# Interface changes in a nanobody designed against an MSP domain-containing protein

The target is an MSP domain-containing protein from Strongyloidea.

Target sequence: MGIIWHQRVAAYISPLCSVVFEADGGCVQFTLTNTGMTDLVYKIKSTNNKDYRFKNVYGFVNAGTKLNIEITRTKAAPKNDKFVVQYAPAPPGVKDPQAACKSMSPLGEISIGLHAVP

Starting nanobody, numbered sequentially rather than by an antibody scheme: DVQLVESGGGLVQPGGSLRLSCAASGFSISGYLMGWFRQAPGKEREFIGAINADGDKTYYAVSEKGRFTISRDNSKNTLYLQMNSLRPEDTAVYYCAASRKDYFSEEEDDYNYWGQGTLVTVSS

This is the structural model for those sequences.
């Protein structure tokens, strides 16, 4: 069951996991952890692409490794938002994560809250 | 019977404007993320943009460069696409689509209901 040895990311383990920003903006790190034996490719989708920027919306998280994702919020009124991380086995021989995601059949999806406090 | 019907397509001169409508029947768009796609002759269908269920957030493909505006009127169960500064390369069949996802997506597979399309021709 190599693919389903679930990647244990902080957000996946906690059903209340959220990233919290000041409404005036800021930069926060979020860590993806691949505890499985299969290299993964991921893509990020968001409910609010105007106020939140993800440094790398596509990427690889190789087996047994961690990857930090930088998230930047611009100044905006507080709203409740979220992002999702869709992931799948990395196709062999593909170096470009965006290309690897084009034919992705997602193995799983993690939903993480985006909150801002005044 | 779930249905999306686009209207407002037609012939328009370069530099002109056109407003497309997408009327839904058999379901309420108020709970759906709504999107616009287009397919030019000989090309794959491409994402234009989307608007969330509440109508307060929009997301546009990078290629659109601010010429198109998506809006919705949930009380009329209708989605709109305002197209300005039209060019011959905007000639395409335009499709509306509805998604059960609450996050924006450019991927056709994330959209559950599709209209049959309305033809827009931009020519002098």
């Amino acid at each position: 069951m190599g693919i389903i040895w679930h990647q244990r990311v902080a957000a996946y383990i906690s059903p209340l996991c959220s990233v919290v920003f000041e409404a005036d903006g800021g930069c926060v790190q979020f860590t993806l952890t691949n505890t499985g034996m299969t290299d993964l490719v991921y893509k990020i989708k968001s409910t609010n692409n105007k106020d939140y920027r993800f440094k790398n919306v596509y990427g690889f998280v190789n087996a047994g490794t961690k990857l930090n994702i930088e998230i930047t919020r611009t100044k905006a009124a507080p709203k409740n938002d979220k992002f999702v991380v869709q992931y799948a086995p990395a196709p062999p021989g593909v170096k470009d994560p965006q290309a690897a995601c084009k034919s992705m059949s997602p193995l799983g999806e993690i939903s993480i809250g985006l909150h801002a406090v005044p | 019977d779930v249905q999306l019907v686009e209207s407002g397509g037609g012939l328009v001169q370069p530099g002109g404007s056109l407003r497309l409508s997408c009327a839904a029947s058999g379901f309420s768009i108020s709970g759906y993320l709504m999107g616009w796609f287009r397919q030019a002759p000989g090309k794959e269908r491409e994402f234009i943009g989307a608007i969330n269920a509440d109508g307060d957030k929009t997301y546009y493909a990078v290629s659109e460069k601010g010429r198109f505006t998506i809006s919705r009127d949930n009380s009329k169960n209708t989605l709109y696409l305002q197209m300005n500064s039209l060019r011959p390369e905007d000639t395409a069949v335009y499709y509306c689509a509805a998604s059960r996802k609450d996050y924006f997506s450019e991927e056709e597979d994330d959209y559950n209901y599709w209209g049959q399309g309305t033809l827009v021709t931009v020519s002098s």

All structures and binding outcomes here are computed predictions, not measurements.

## The middle of CDR3 and the CDR2 loop

The first mutant combines Asp56Trp, Asp102His and Tyr103His. In the starting binder, Asp56 in CDR2 has no stable target contact, while Asp102 in CDR3 forms a salt bridge with target Lys82. Binder Tyr103 rests against target Lys45 and Val84 and hydrogen-bonds to Gln86 and Glu109. Together, the changes push predicted binding downward, and the starting design remains the incumbent. The mutant cannot be placed reliably on the target, and no single change can be blamed.

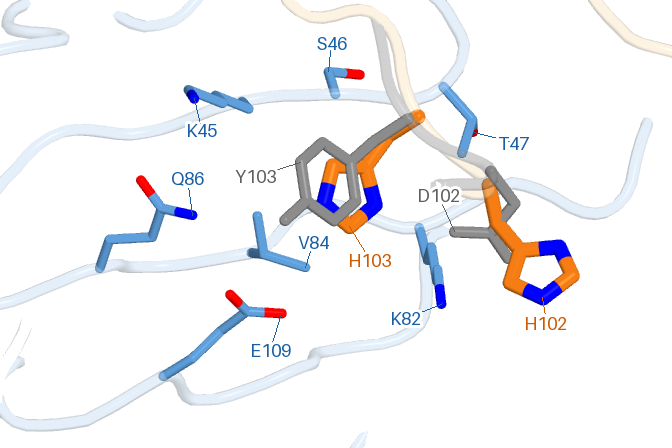
Tyr103His and Asp102His are overlaid on the incumbent's pose, with old side chains in gray, new ones in orange and target residues, including Lys45, Lys82 and Val84, in blue. Only one of the repeated predictions is pictured each time, with dashes for its possible hydrogen bonds; the text counts only contacts that most of the models share.

The next mutant carries Asp56Ser, Tyr103Gln and Phe104Leu. Besides the uncontacted Asp56 and the well-connected Tyr103, it replaces binder Phe104, which lies against target Thr47 and makes a backbone-to-backbone hydrogen bond with Ser46. The set is likely a setback for predicted binding and is dropped. No dependable binding geometry emerges. Removing the aromatic rings may be the cause, but the changes are not separated.

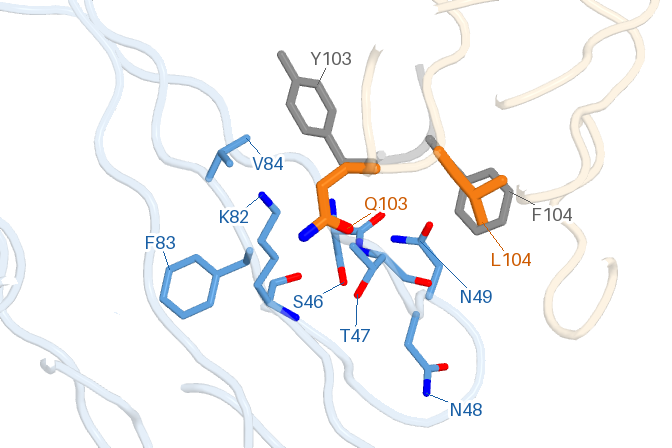
Tyr103Gln and Phe104Leu are overlaid on the incumbent's pose near target Ser46, Thr47 and Val84.

Lys57Ile replaces a CDR2 lysine that forms a salt bridge with target Asp81. The change appears highly beneficial to modelled binding, and this mutant becomes the incumbent. Ile57 sits against target Asn48. Target Lys50 and Lys79 are nearby, so a neutral, nonpolar side chain may relieve charge repulsion while adding packing.

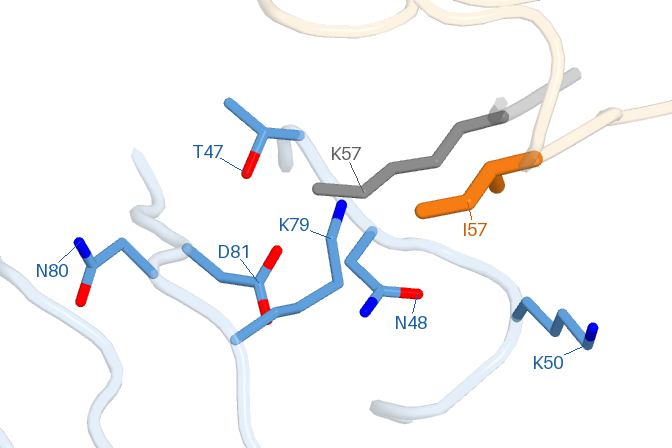
Lys57Ile is shown with target Asn48, Lys50, Lys79 and Asp81.

Ile57Leu exchanges the side chain resting on target Asn48 for its isomer. In the model it seems binding-neutral, so Ile57 stays. Leucine touches target Lys50 as well as Asn48, which suggests that the site accepts either aliphatic shape and gains little from the added contact.

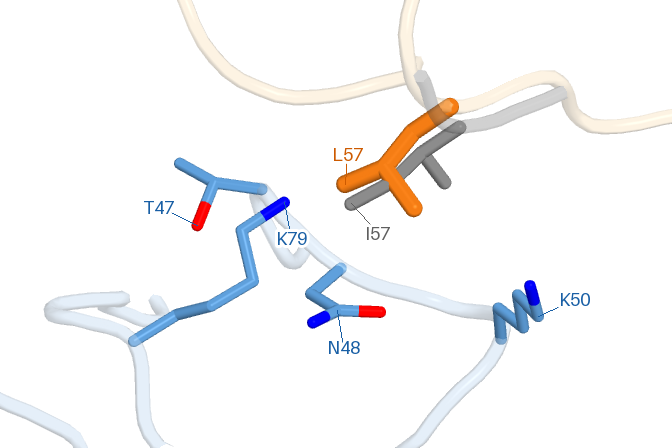
Ile57Leu is shown with target Thr47, Asn48, Lys50 and Lys79.

## Charged positions in CDR3

Lys101Arg, Glu106Asp and Asp110Glu are made together. Binder Lys101 and Glu106 have no persistent target partner, while Asp110 pairs with target Lys45. Applied to the incumbent, the set favors predicted binding, and all three changes are carried forward.

Arg101 only grazes target Glu109, and Asp106 gains a salt bridge with target Lys43. Glu110 keeps the bridge to target Lys45 and adds a hydrogen bond to Gln86, although it approaches the like-charged Glu109. The new polar contacts plausibly outweigh that repulsion, but the gain cannot be assigned to any one change.

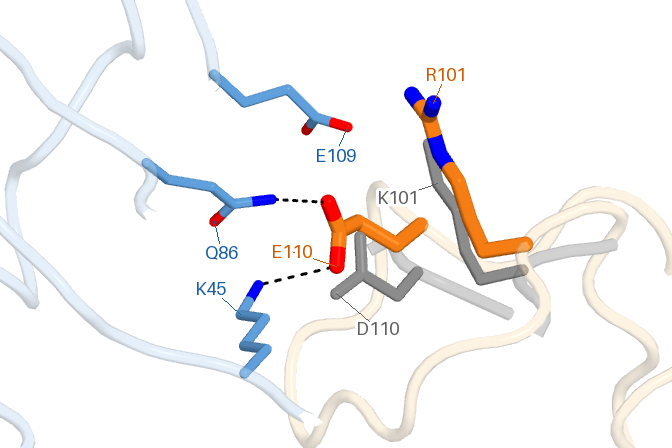
Asp110Glu and Lys101Arg are shown with target Lys45, Gln86 and Glu109.

Asp106Tyr puts an aromatic ring in place of the carboxylate paired with target Lys43. It pushes computed binding downward, and Asp106 is kept. The tyrosine leans on target Lys45 and hydrogen-bonds to target Tyr58, while binder Ser105 loses its packing against Lys45. The new contacts apparently do not repay the lost salt bridge and the disturbance next door.

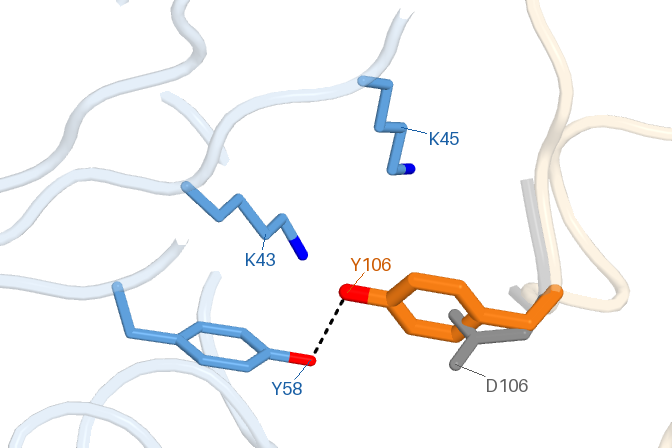
Asp106Tyr is shown with target Lys43, Lys45 and Tyr58.

## CDR2 at the target's Asn48 loop

Ile57Pro replaces the isoleucine that lies against target Asn48. It is likely a major setback for predicted binding and is not retained. Proline still touches target Asn48 and also reaches Lys50. Binder Asp56, which pairs with target Lys79 in the incumbent, switches to Lys50, and binder Tyr103 loses its packing against target Glu109. Proline's constrained backbone may reshape CDR2 and shift how the whole binder sits.

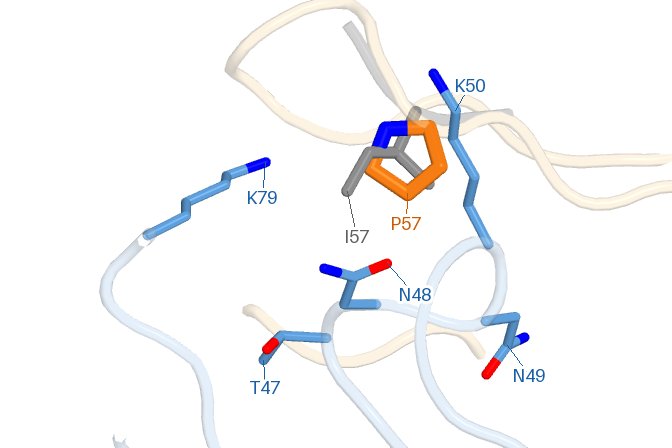
Ile57Pro is shown with target Asn48, Lys50 and Lys79.

Ile57Asn puts a polar amide at the same contact with target Asn48. It appears detrimental to modelled binding, so Ile57 remains. Asn57 hydrogen-bonds to target Asn48 and the backbone of Asn49, and lies against Asn48 and Lys50. An amide must give up bonds to water to make such contacts, which may explain why isoleucine and leucine do better.

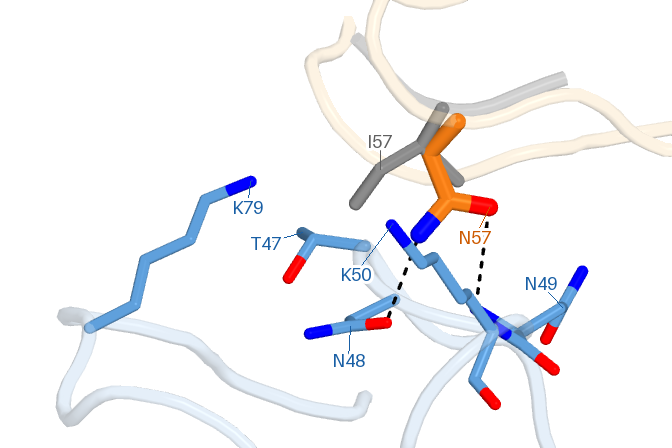
Ile57Asn is shown with target Asn48, Asn49 and Lys50.

## The CDR3 contact surface and its CDR2 flank

Asp102Ser removes a binder carboxylate that pairs with target Lys82, from a residue that now also touches Thr47. In the model it seems to hurt binding severely, and Asp102 stays. The mutant has no trustworthy placement on the target, but loss of the charge pair is a reasonable explanation.

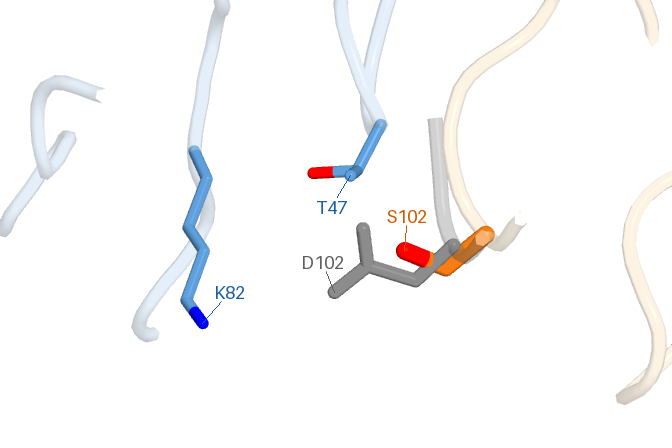
Asp102Ser is shown with target Thr47 and Lys82.

Ser105Gln lengthens a small binder side chain that nestles against target Lys45 and hydrogen-bonds to it. Applied to the incumbent, it strongly disfavors predicted binding and is dropped. Gln105 keeps a hydrogen bond to Lys45, but binder Glu110 loses its links to target Lys45 and Gln86, along with its proximity to Glu109. The larger residue probably disrupts the arrangement around the lysine.

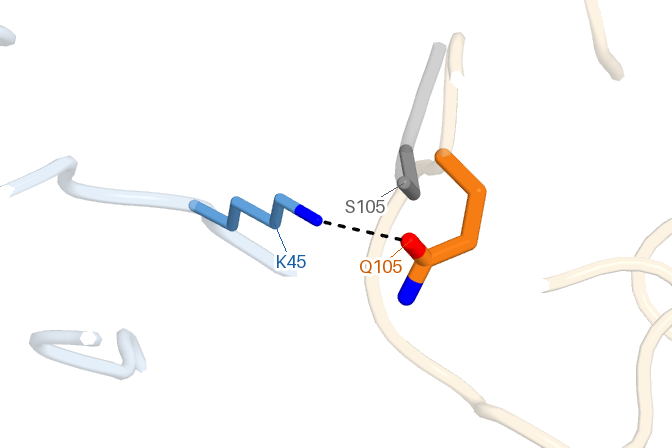
Ser105Gln is shown with target Lys45.

Asn52Ser alters a CDR2 residue with no lasting target contact. It pushes predicted binding downward, leaving the incumbent in place. Ser52 does not engage the target either, though binder Asp56 gains a salt bridge with target Lys50. These contacts do not explain the decline.

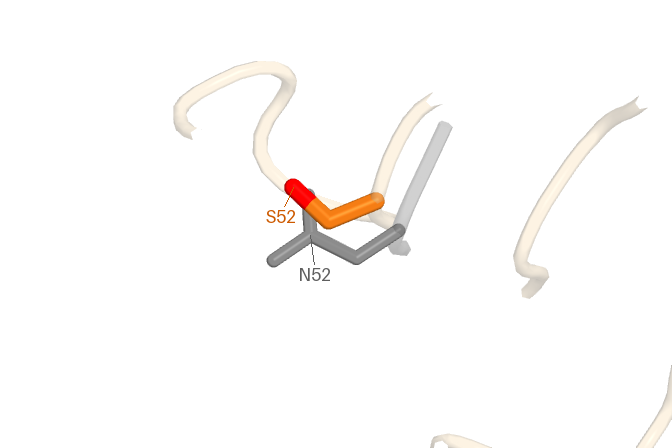
Asn52Ser is shown with no target residue close enough to be drawn.

Tyr103Ile replaces a binder ring that now lies across target Lys45, Ser46, Thr47, Val84 and Glu109, with hydrogen bonds to Gln86 and Glu109. It is likely a large setback for computed binding and is discarded. The model finds no reliable arrangement of the complex, possibly because isoleucine offers neither the broad ring nor its hydroxyl.

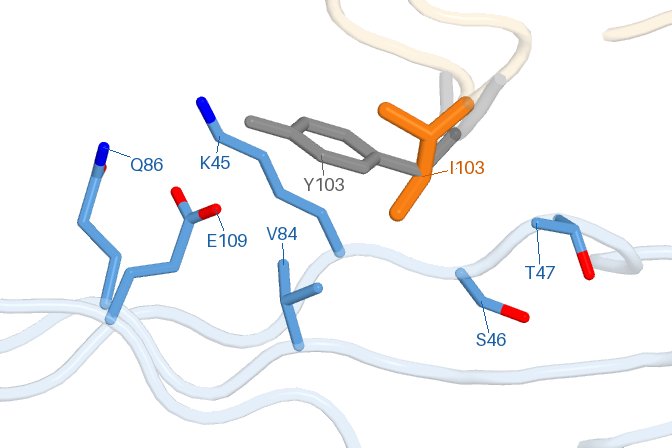
Tyr103Ile is shown with target Lys45, Val84, Gln86 and Glu109.

Another mutant combines Ile57Lys, Tyr103Ile and Glu110Asn. This alters the binder's contact with target Asn48, the same tyrosine site, and the glutamate bound to target Lys45 and Gln86. The combination appears highly detrimental to predicted binding and is not kept. Its placement is again uncertain. Tyr103Ile is costly alone and Lys57 has already fared worse than isoleucine, so the effect of Glu110Asn is unknown.

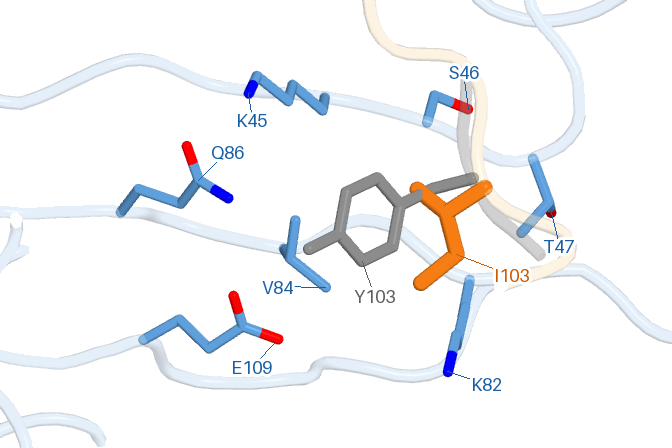
Tyr103Ile from the combined mutant is overlaid on the incumbent's pose near target Lys45, Val84, Gln86 and Glu109.

Tyr59Arg replaces a CDR2 ring that rests on target Asn49. In the model it seems to hurt binding, and Tyr59 stays. Arg59 only brushes Asn49, suggesting that a flexible, charged chain covers this spot less well than a flat ring.

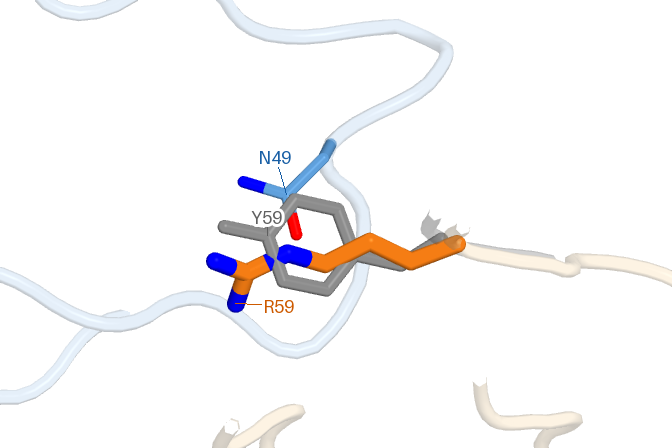
Tyr59Arg is shown with target Asn49.

Asp102His, now made alone, replaces the binder aspartate that touches target Thr47 and pairs with Lys82. Applied to the incumbent, it strongly disfavors computed binding and is dropped. No bound geometry can be assigned with confidence. Histidine and serine differ in size but both lack a negative charge, which points to the salt bridge as the important feature.

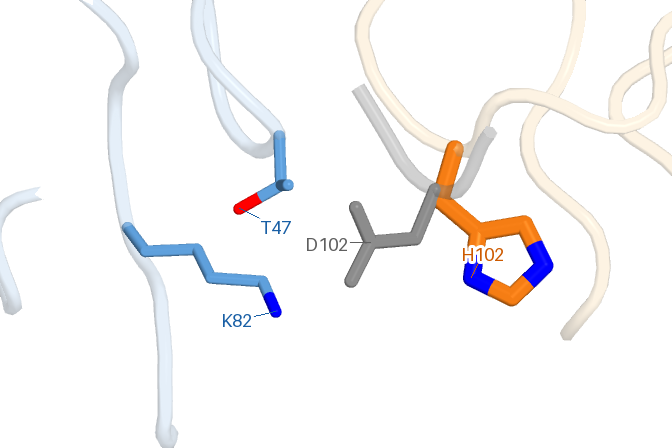
Asp102His is shown with target Thr47 and Lys82.

Tyr103Val puts a small branched side chain where the binder's tyrosine covers the target patch around Lys45 and Val84 and bonds to Gln86 and Glu109. It pushes modelled binding downward, so Tyr103 remains. Valine still touches target Lys45, Ser46 and Val84 but lacks the tyrosine's hydrogen bonds. Binder Ser105 also loses its hydrogen bond to Lys45, while Glu110 is no longer close to target Glu109. The missing ring and hydroxyl probably account for the decline, though the contacts do not explain why valine costs less than isoleucine.

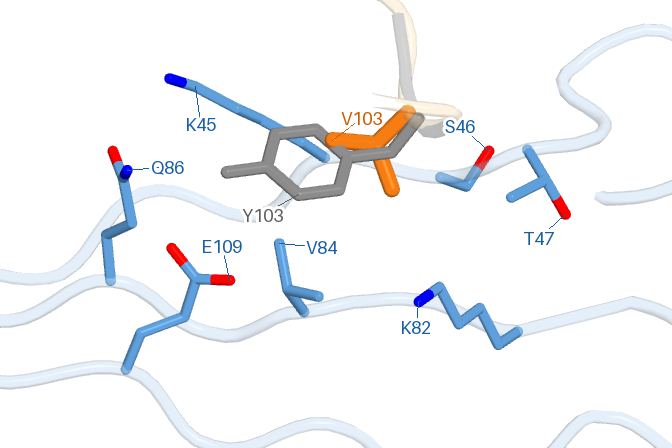
Tyr103Val is shown with target Lys45, Ser46, Val84, Gln86 and Glu109.

## CDR3 beside target Lys45

Ser105Val replaces the serine that touches and hydrogen-bonds to target Lys45 with a nonpolar, branched residue. It is likely a major setback for predicted binding and is not retained. Val105 makes no stable target contact, and binder Glu107 and Glu110 lose their salt bridges to Lys45. Binder Tyr103 also loses its packing against target Glu109, although Ile57 gains contact with target Lys79. Added bulk and the missing hydroxyl may together unsettle CDR3.

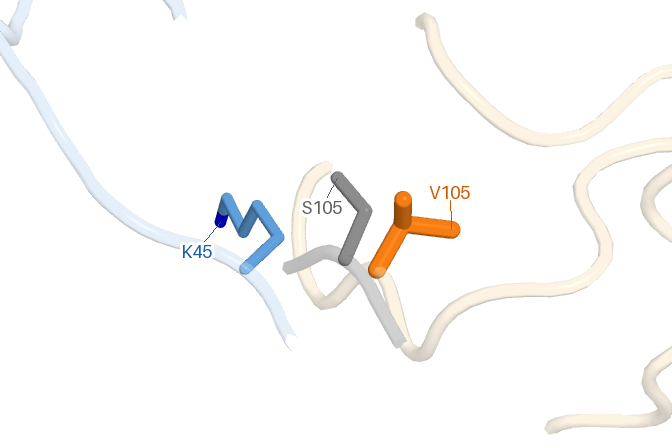
Ser105Val is shown with target Lys45.

Ser105Glu replaces the same hydrogen-bonding serine with a carboxylate beside target Lys45. It appears highly detrimental to modelled binding, and Ser105 stays. Glu105 lies against Lys45 and forms a salt bridge with it, but binder Glu107 and Glu110 lose theirs, and Glu110 also loses its hydrogen bond to target Gln86. The new acid seems to displace the lysine's existing partners. Every larger residue tried at position 105 breaks the Glu110 salt bridge, suggesting that small size matters here.

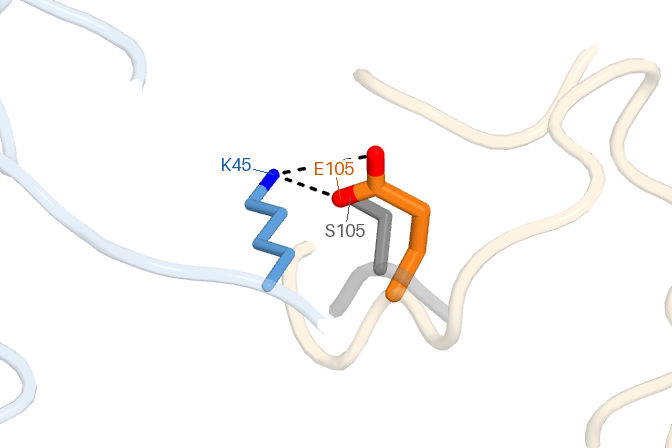
Ser105Glu is shown with target Lys45.

## The interface as a whole

The best design carries Lys57Ile, Lys101Arg, Glu106Asp and Asp110Glu. It is predicted to bind far better than the starting nanobody, and its interface is modelled with moderate confidence.

Final sequence: DVQLVESGGGLVQPGGSLRLSCAASGFSISGYLMGWFRQAPGKEREFIGAINADGDITYYAVSEKGRFTISRDNSKNTLYLQMNSLRPEDTAVYYCAASRRDYFSDEEDEYNYWGQGTLVTVSS

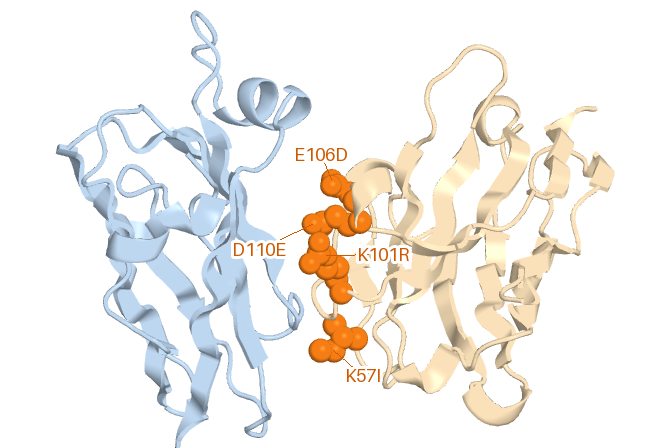
The final complex is shown with the target in pale blue, the binder in pale orange and the side chains that differ from the start as orange spheres.

The predictions favor an acidic CDR3 with an aromatic center against this lysine-rich surface. Binder Asp102 pairs with target Lys82, Asp106 with Lys43, Glu107 with Lys43 and Lys45, and Glu110 with Lys45. Single changes support the need for an acid at positions 102 and 106, while the case for 107 and 110 rests mainly on modelled contacts. Binder position 103 favors tyrosine for its broad packing and hydrogen bonds, and position 105 favors a small, hydrogen-bonding serine. Between them, Phe104 meets target Ser46 and Thr47, though it is never changed alone.

In CDR2, the predictions favor isoleucine or leucine at position 57 against target Asn48, and tyrosine at 59 against Asn49. Binder Asp56 pairs with target Lys79, and Asn52 is preferred to serine for reasons that remain unclear.

The models argue against lysine, asparagine or proline at binder position 57, arginine at 59, loss of the acid at 102 or 106, aliphatic replacements for Tyr103 and larger residues at 105. They also suggest judging each new hydrogen bond or salt bridge by the contacts it displaces.